A nanobody against a Rhizobium beta-lactamase hydrolase domain protein

The surface this nanobody covers, on a beta-lactamase hydrolase domain-containing protein from an unclassified Rhizobium, takes in the start of the chain, one face of a helix and neighbouring loops.

Target: MHQIDTNYFVSGQISAEQLAALKDAGFSAVCCMRPDGEGFGQTPFAEIEAAAKALGMKAYYLPVAGGSVPMQHASTLKALLRAEKGKILGYCASGNRSSMLYQLARQAAA

Starting nanobody: QVQLVESGGGLVQVGGSLRLSCVVSGSSFRGSDIGWYRQAPGKRREMVADIMGEDFPLYAGSVKGRFTISRDNAKKTSYLQMNNVKPEDTGVYYCRLVNDSTYWGQGTQVTVSS

Here is the predicted structure of the unmutated complex.
């Protein structure tokens, strides 16, 4: 896990079982930037979303496939960054796409 | 082929200590997430402790202050130090590795007796 900004962190793939501990560490939202079915044994977003809802956390699906980062997803992430009071975790396979989307989100509403 | 082999399970008295090991072969270990999960009889599998990347440990509230997770990248090994064990710590303990894919070990039994 790597801190990108005061309230924005990135990581590789998470599991539903980690969400309670993430909430205890001050995370209020998770953003899935990994398309479902990308890796062996990957937890589907639906499981993350269900577990997050049960804990009072928010979960967002902003998949980034290939090398290009969708500008629409950057705008959505920017709105989320402004609205959330707690820490936000963006995740994909390694966190790299989540970092790239964050950099675009910072620029999108310039 | 990816293999995760847990060891160190067994019988331990309440208040005692036990150390679990998970040796990983056939996959990248450095930079991966490595963690310990458990399943008690009649319960869902739960996270016990997880190191996200190299240096972000997470603990379940029920084990915080009693259990310590660590990793040794040279040995491709994760350790779970279990101190002051309680009856509710009884279960099968599974090692989990996450890189591009998610892998599970076969598990090791821990039984806490009074």

Numbering is sequential along each chain, without an antibody scheme. Replacements are always in the binder, and the residues they touch are the target's. All structures and outcomes here are computed, and none is measured.

Round 1 combines Phe56Leu in CDR2 with Asn99Thr and Asp100Leu in CDR3. Phe56 rests on the target's Met1, Asn99 grazes Ala93, and the Asp100 backbone hydrogen-bonds to Arg34. The predicted effect on affinity is strongly detrimental. The variant has no reliable placement, so the cause is unclear, though a smaller side chain may cover Met1 poorly.

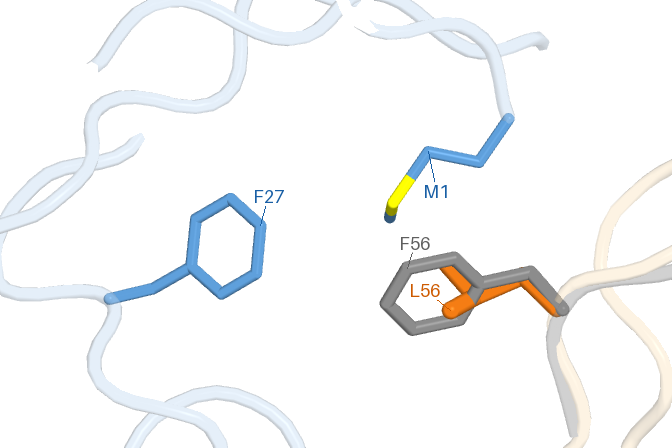
Phe56Leu near Met1 and Phe27, with the old side chain gray, the new one orange and target residues blue. Here and below, any dashes link polar atoms that lie close in one sampled model; the text follows the consensus of the predictions, so the two can differ.

Round 2 tries Asp55Glu, where the aspartate brushes Met1, and Asp100Ser, at the backbone bond to Arg34. Think of the pair as a predicted downgrade to binding. The docking becomes uncertain, which the contacts do not explain, since serine could offer the same backbone bond.

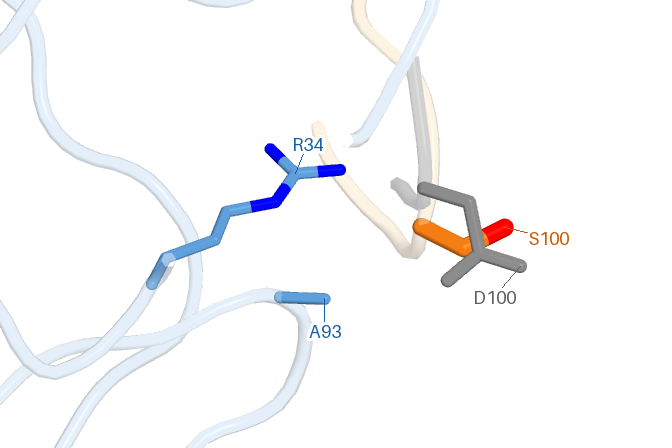
Asp100Ser near the target's Arg34 and Ala93.

Round 3 makes Thr102Ser and Tyr103Leu in CDR3. Thr102 bonds backbone to backbone with Phe40 and both touches and hydrogen-bonds to Gly41, while Tyr103 leans on Phe40. The variant's affinity is estimated to be far lower than the starting design's. No dependable complex emerges; losing an aromatic partner for Phe40 may contribute.

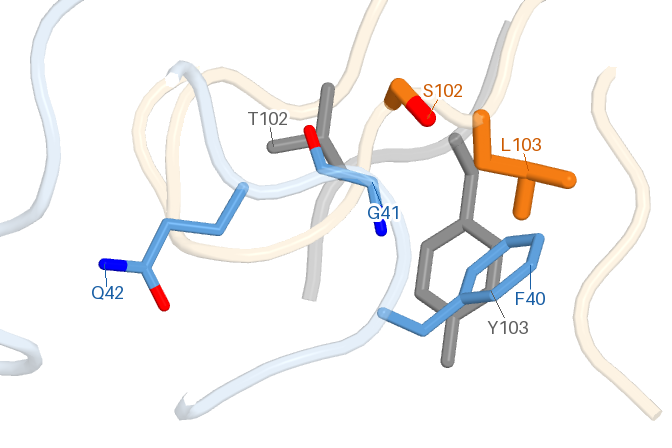
Thr102Ser and Tyr103Leu beside the target's Phe40, Gly41 and Gln42.

Round 4 brings Asp50Ser, Asn99Asp and Asp100Gly. Asp50, in CDR2, hydrogen-bonds to Gln18 on the target's helix, Asn99 skims Ala93, and Asp100 holds Arg34 through its backbone. The computed effect on affinity is beneficial, and this becomes the working design. Ser50 and Gly100 keep those bonds, while Asp99 has no steady partner. The binder's Arg96 loses its bond to Ser15, and its Ser101 eases off Phe40. The contacts do not explain the gain, though a neutral serine might sit better near a helix carrying Glu17.

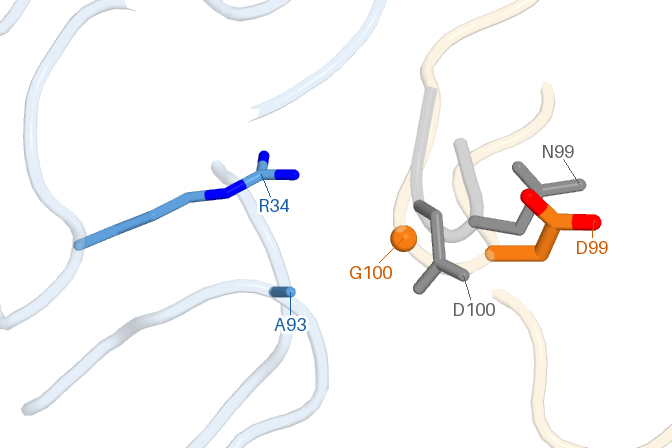
Asp100Gly and Asn99Asp near the target's Arg34 and Ala93.

Round 5 pairs Phe56Tyr, at the ring lying on Met1, with Thr102Ile, where threonine meets the Phe40 backbone and Gly41. Expect a large downgrade to binding. The model cannot place this variant with confidence. Isoleucine may be unsuitable because it puts a wholly nonpolar side chain beside the target loop's polar backbone.

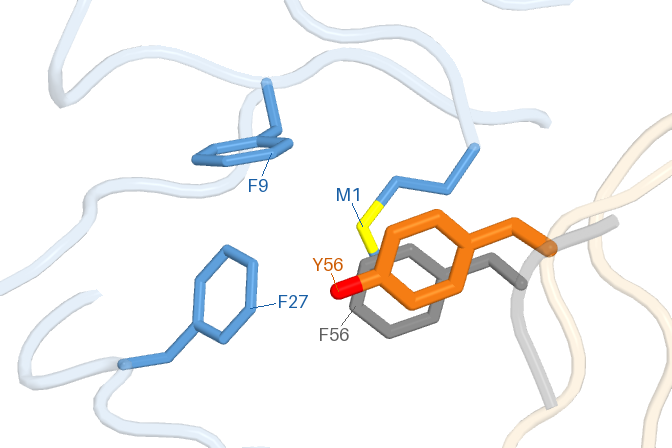
Phe56Tyr near the target's Met1, Phe9 and Phe27.

Round 6 introduces Met52Lys, Val98Ser and Ser101Ile. Met52 lies against the target's Met1 and shares a backbone hydrogen bond with it, Val98 rests on Gln13, and Ser101 just reaches Phe40. Estimated affinity falls far below the working design's. There is no trustworthy pose, but a charged lysine is plausibly a poor substitute in a hydrophobic contact.

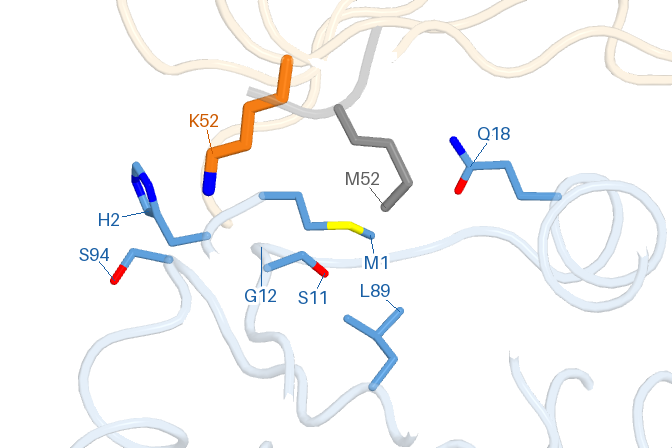
Met52Lys near the target's Met1, Ser11, Gln18 and Leu89.

Round 7 tests Gly53Tyr, Tyr59Met and Arg96Met. The old residues make only light contact: Gly53 with Met1, Tyr59 with Ala21, and Arg96 with Gln13, Ile14, Ser15 and Gln18. The predicted effect on affinity is severely detrimental, and the binding mode is unresolved. Tyrosine may not fit where glycine sat, and methionine lacks arginine's hydrogen-bond donors for that polar patch.

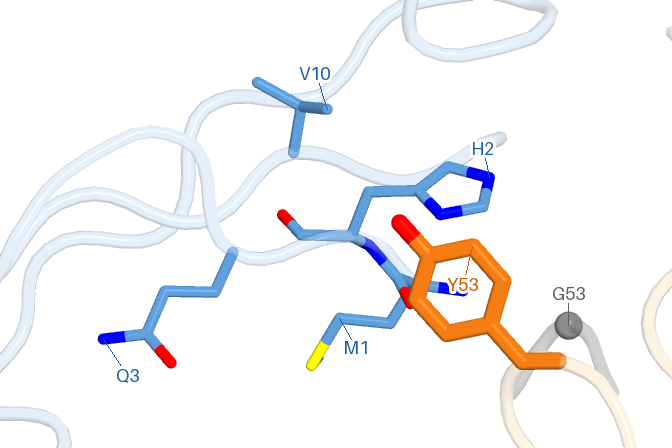
Gly53Tyr near the target's Met1, His2, Gln3 and Val10.

Round 8 makes Phe56Tyr and Thr102Asp, again at the contacts with Met1 and with Phe40 and Gly41. Think of this as a predicted upgrade, and both replacements enter the working design. Tyr56 and Asp102 keep their predecessors' contacts, and the binder's Ser101 settles back onto Phe40. This variant differs from round 5 only at position 102, so aspartate clearly outdoes isoleucine there, perhaps because a short polar side chain suits the loop's edge.

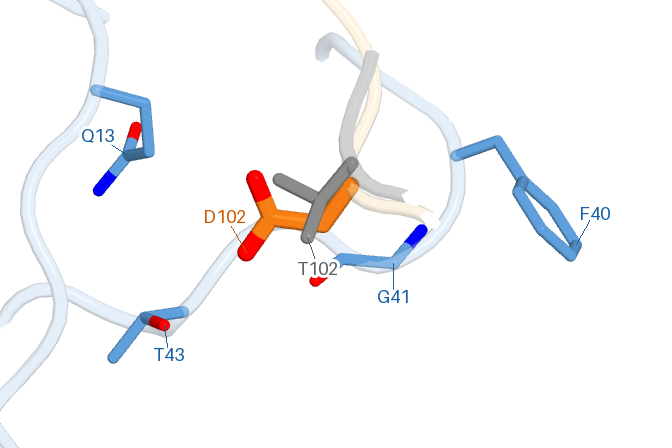
Thr102Asp among the target's Gln13, Phe40, Gly41 and Thr43.

Round 9 combines two reversions, Ser50Asp and Tyr56Phe, with Val98Thr. The outgoing residues bond to Gln18, cover Met1 and lean on Gln13, respectively. Affinity is estimated to be lower than the working design's. Asp50 and Phe56 retain those contacts, while Thr98 only brushes Gln13. The returning charge or the missing tyrosine hydroxyl could matter, but the contacts cannot assign the loss.

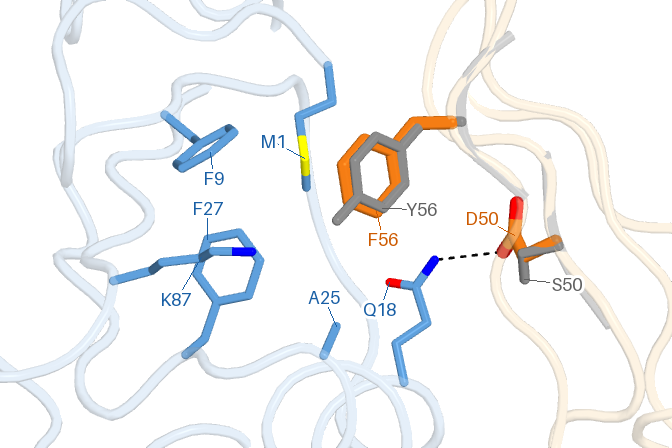
Tyr56Phe and Ser50Asp near the target's Met1, Gln18 and Phe27.

Round 10 tries Tyr56Ile, at the ring over Met1, and Arg96Gly, at the arginine skimming Gln13 through Ser15 and Gln18. The modelled effect on affinity is heavily detrimental. No convincing arrangement is found. Isoleucine lacks a flat face for the methionine, and glycine may leave a gap and loosen the base of CDR3.

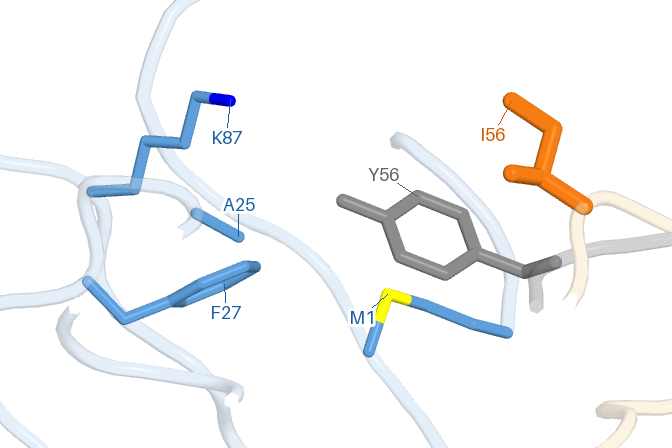
Tyr56Ile near the target's Met1, Ala25, Phe27 and Lys87.

Round 11 makes Arg96Ile and Asp102Ser. Arg96 lightly touches that same patch, and Asp102 pairs with the Phe40 backbone and sits against Gly41. Read this as a major predicted downgrade. The pose is again uncertain. Serine could keep the backbone bond, so the lost arginine is a suspect, though the carboxylate may matter too.

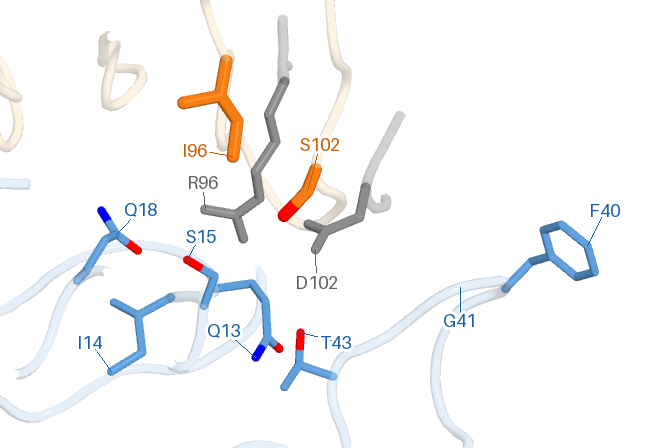
Asp102Ser and Arg96Ile near the target's Gln13, Ser15, Phe40 and Gly41.

Round 12 combines Arg96Trp, facing the Gln13 patch, with Tyr103Val, whose original ring meets Phe40. This variant's affinity is estimated to be much lower than the working design's, and its placement is unreliable. Bulk may be no substitute for arginine's flexible, charged side chain, and valine may fall short of Phe40.

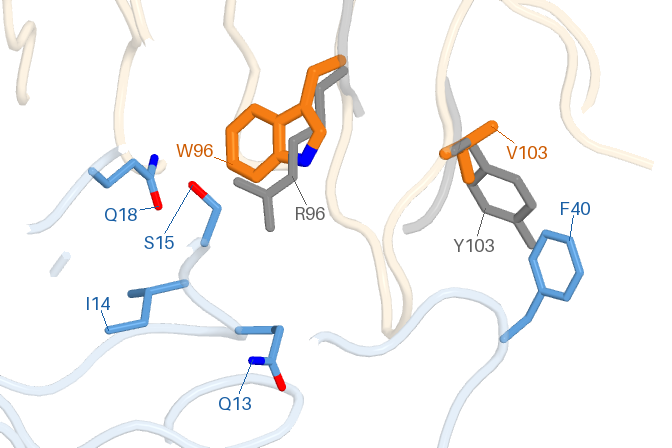
Arg96Trp and Tyr103Val near the target's Gln13, Ser15, Gln18 and Phe40.

Round 13 brings Val98Tyr, Gly100Asp and Asp102Trp. Val98 touches Gln13, Gly100 bonds to Arg34, and Asp102 engages Phe40 and Gly41. The expected effect on affinity is detrimental. Tyr98 lies against Gly12, Gln13 and Ala93, bonding to the Ala93 backbone; Asp100 only grazes Ala93; and Trp102 moves onto Gln13, Ile14 and Ser15. Elsewhere in the binder, Tyr56 reaches Phe27 and Arg96 bonds to Ser15, but Tyr37 lets go of Ser15 and Glu17, and Ser101 of Phe40. The large rings seem to shift the interface, with the new contacts failing to repay the lost backbone bonds.

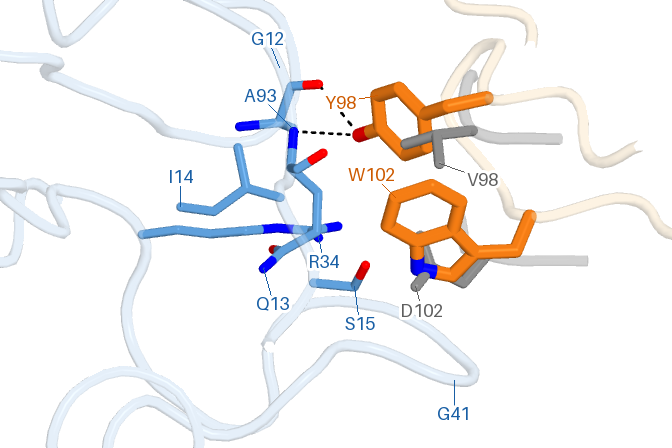
Asp102Trp and Val98Tyr near the target's Gly12, Gln13, Ser15 and Ala93.

Round 14 tests Gly53Phe, Arg96Gly and Tyr103Asn. Gly53 brushes Met1, Arg96 skirts the Gln13 patch, and Tyr103 rests on Phe40. Think of the set as a steep downgrade in predicted binding. No clear pose results. Each position has featured in earlier losses, so crowding, the missing arginine or the missing ring could be responsible.

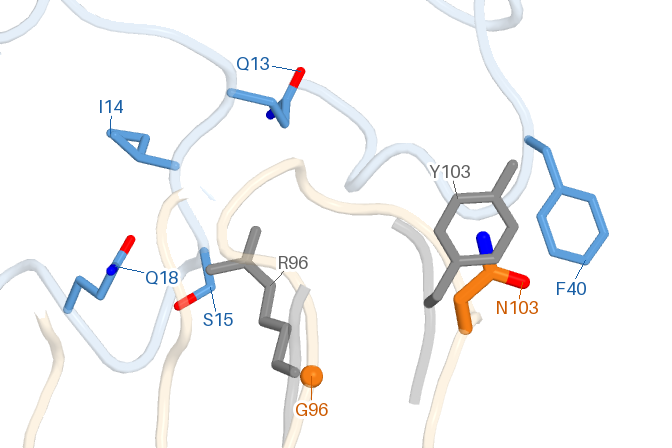
Arg96Gly and Tyr103Asn near the target's Gln13, Ser15, Gln18 and Phe40.

Round 15 makes Leu58Trp and Tyr59Trp in CDR2. Leu58 nestles against Ala21 and Leu22 on the target's helix, and Tyr59 just reaches Ala21. Estimated affinity is far below that of the working design. The model settles on no firm complex, possibly because the indoles are too large for a surface that leucine already fits.

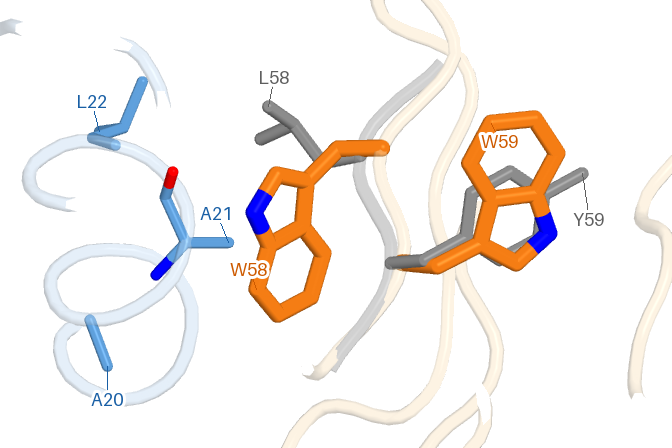
Leu58Trp and Tyr59Trp beside the target's Ala20, Ala21 and Leu22.

Round 16 pairs Val98Thr with Ser101Asn, where valine leans on Gln13 and serine on Phe40. The predicted effect on affinity is strongly beneficial, and both replacements are kept. Asn101 stays against Phe40 and adds a hydrogen bond to its backbone. Thr98 only grazes Gln13, while the binder's Arg96 now bonds to the Gln13 backbone. The added bonds probably anchor CDR3, although neither replacement is tested alone.

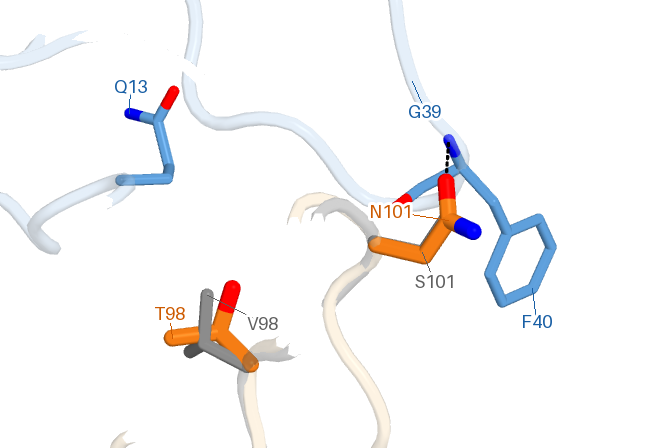
Ser101Asn and Val98Thr near the target's Gln13, Gly39 and Phe40.

That variant is the best overall, with a confidently modelled interface and much stronger predicted binding than the start. It carries Asp50Ser, Phe56Tyr, Val98Thr, Asn99Asp, Asp100Gly, Ser101Asn and Thr102Asp.

Final nanobody: QVQLVESGGGLVQVGGSLRLSCVVSGSSFRGSDIGWYRQAPGKRREMVASIMGEDYPLYAGSVKGRFTISRDNAKKTSYLQMNNVKPEDTGVYYCRLTDGNDYWGQGTQVTVSS

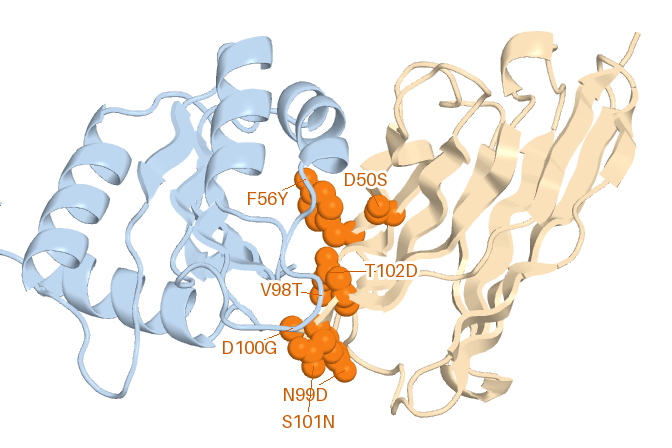
The final complex, target pale blue and binder pale orange, with side chains that differ from the start as orange spheres.

For this target, the predictions favor a CDR3 that hydrogen-bonds to the loops: the Gly100 backbone to the target's Arg34, Asn101 and Asp102 to the Phe40 backbone, and Arg96 to the Gln13 backbone, with an aromatic Tyr103 against Phe40. In CDR2 they favor Met52 and an aromatic residue at 56 around the target's Met1, a small polar Ser50 for Gln18, and a modest hydrophobe, Leu58, on Ala21 and Leu22. The framework's Tyr37, Arg45 and Met47, never varied, gather around the target's Glu17, with Arg45 forming a salt bridge.

The predictions argue against removing Arg96 or Tyr103, putting a charge at 52, placing large rings at 53, 58 or 98, or making 102 hydrophobic. Since replacements always come in groups, most of these preferences are inferences, and the best supported is aspartate over isoleucine at 102.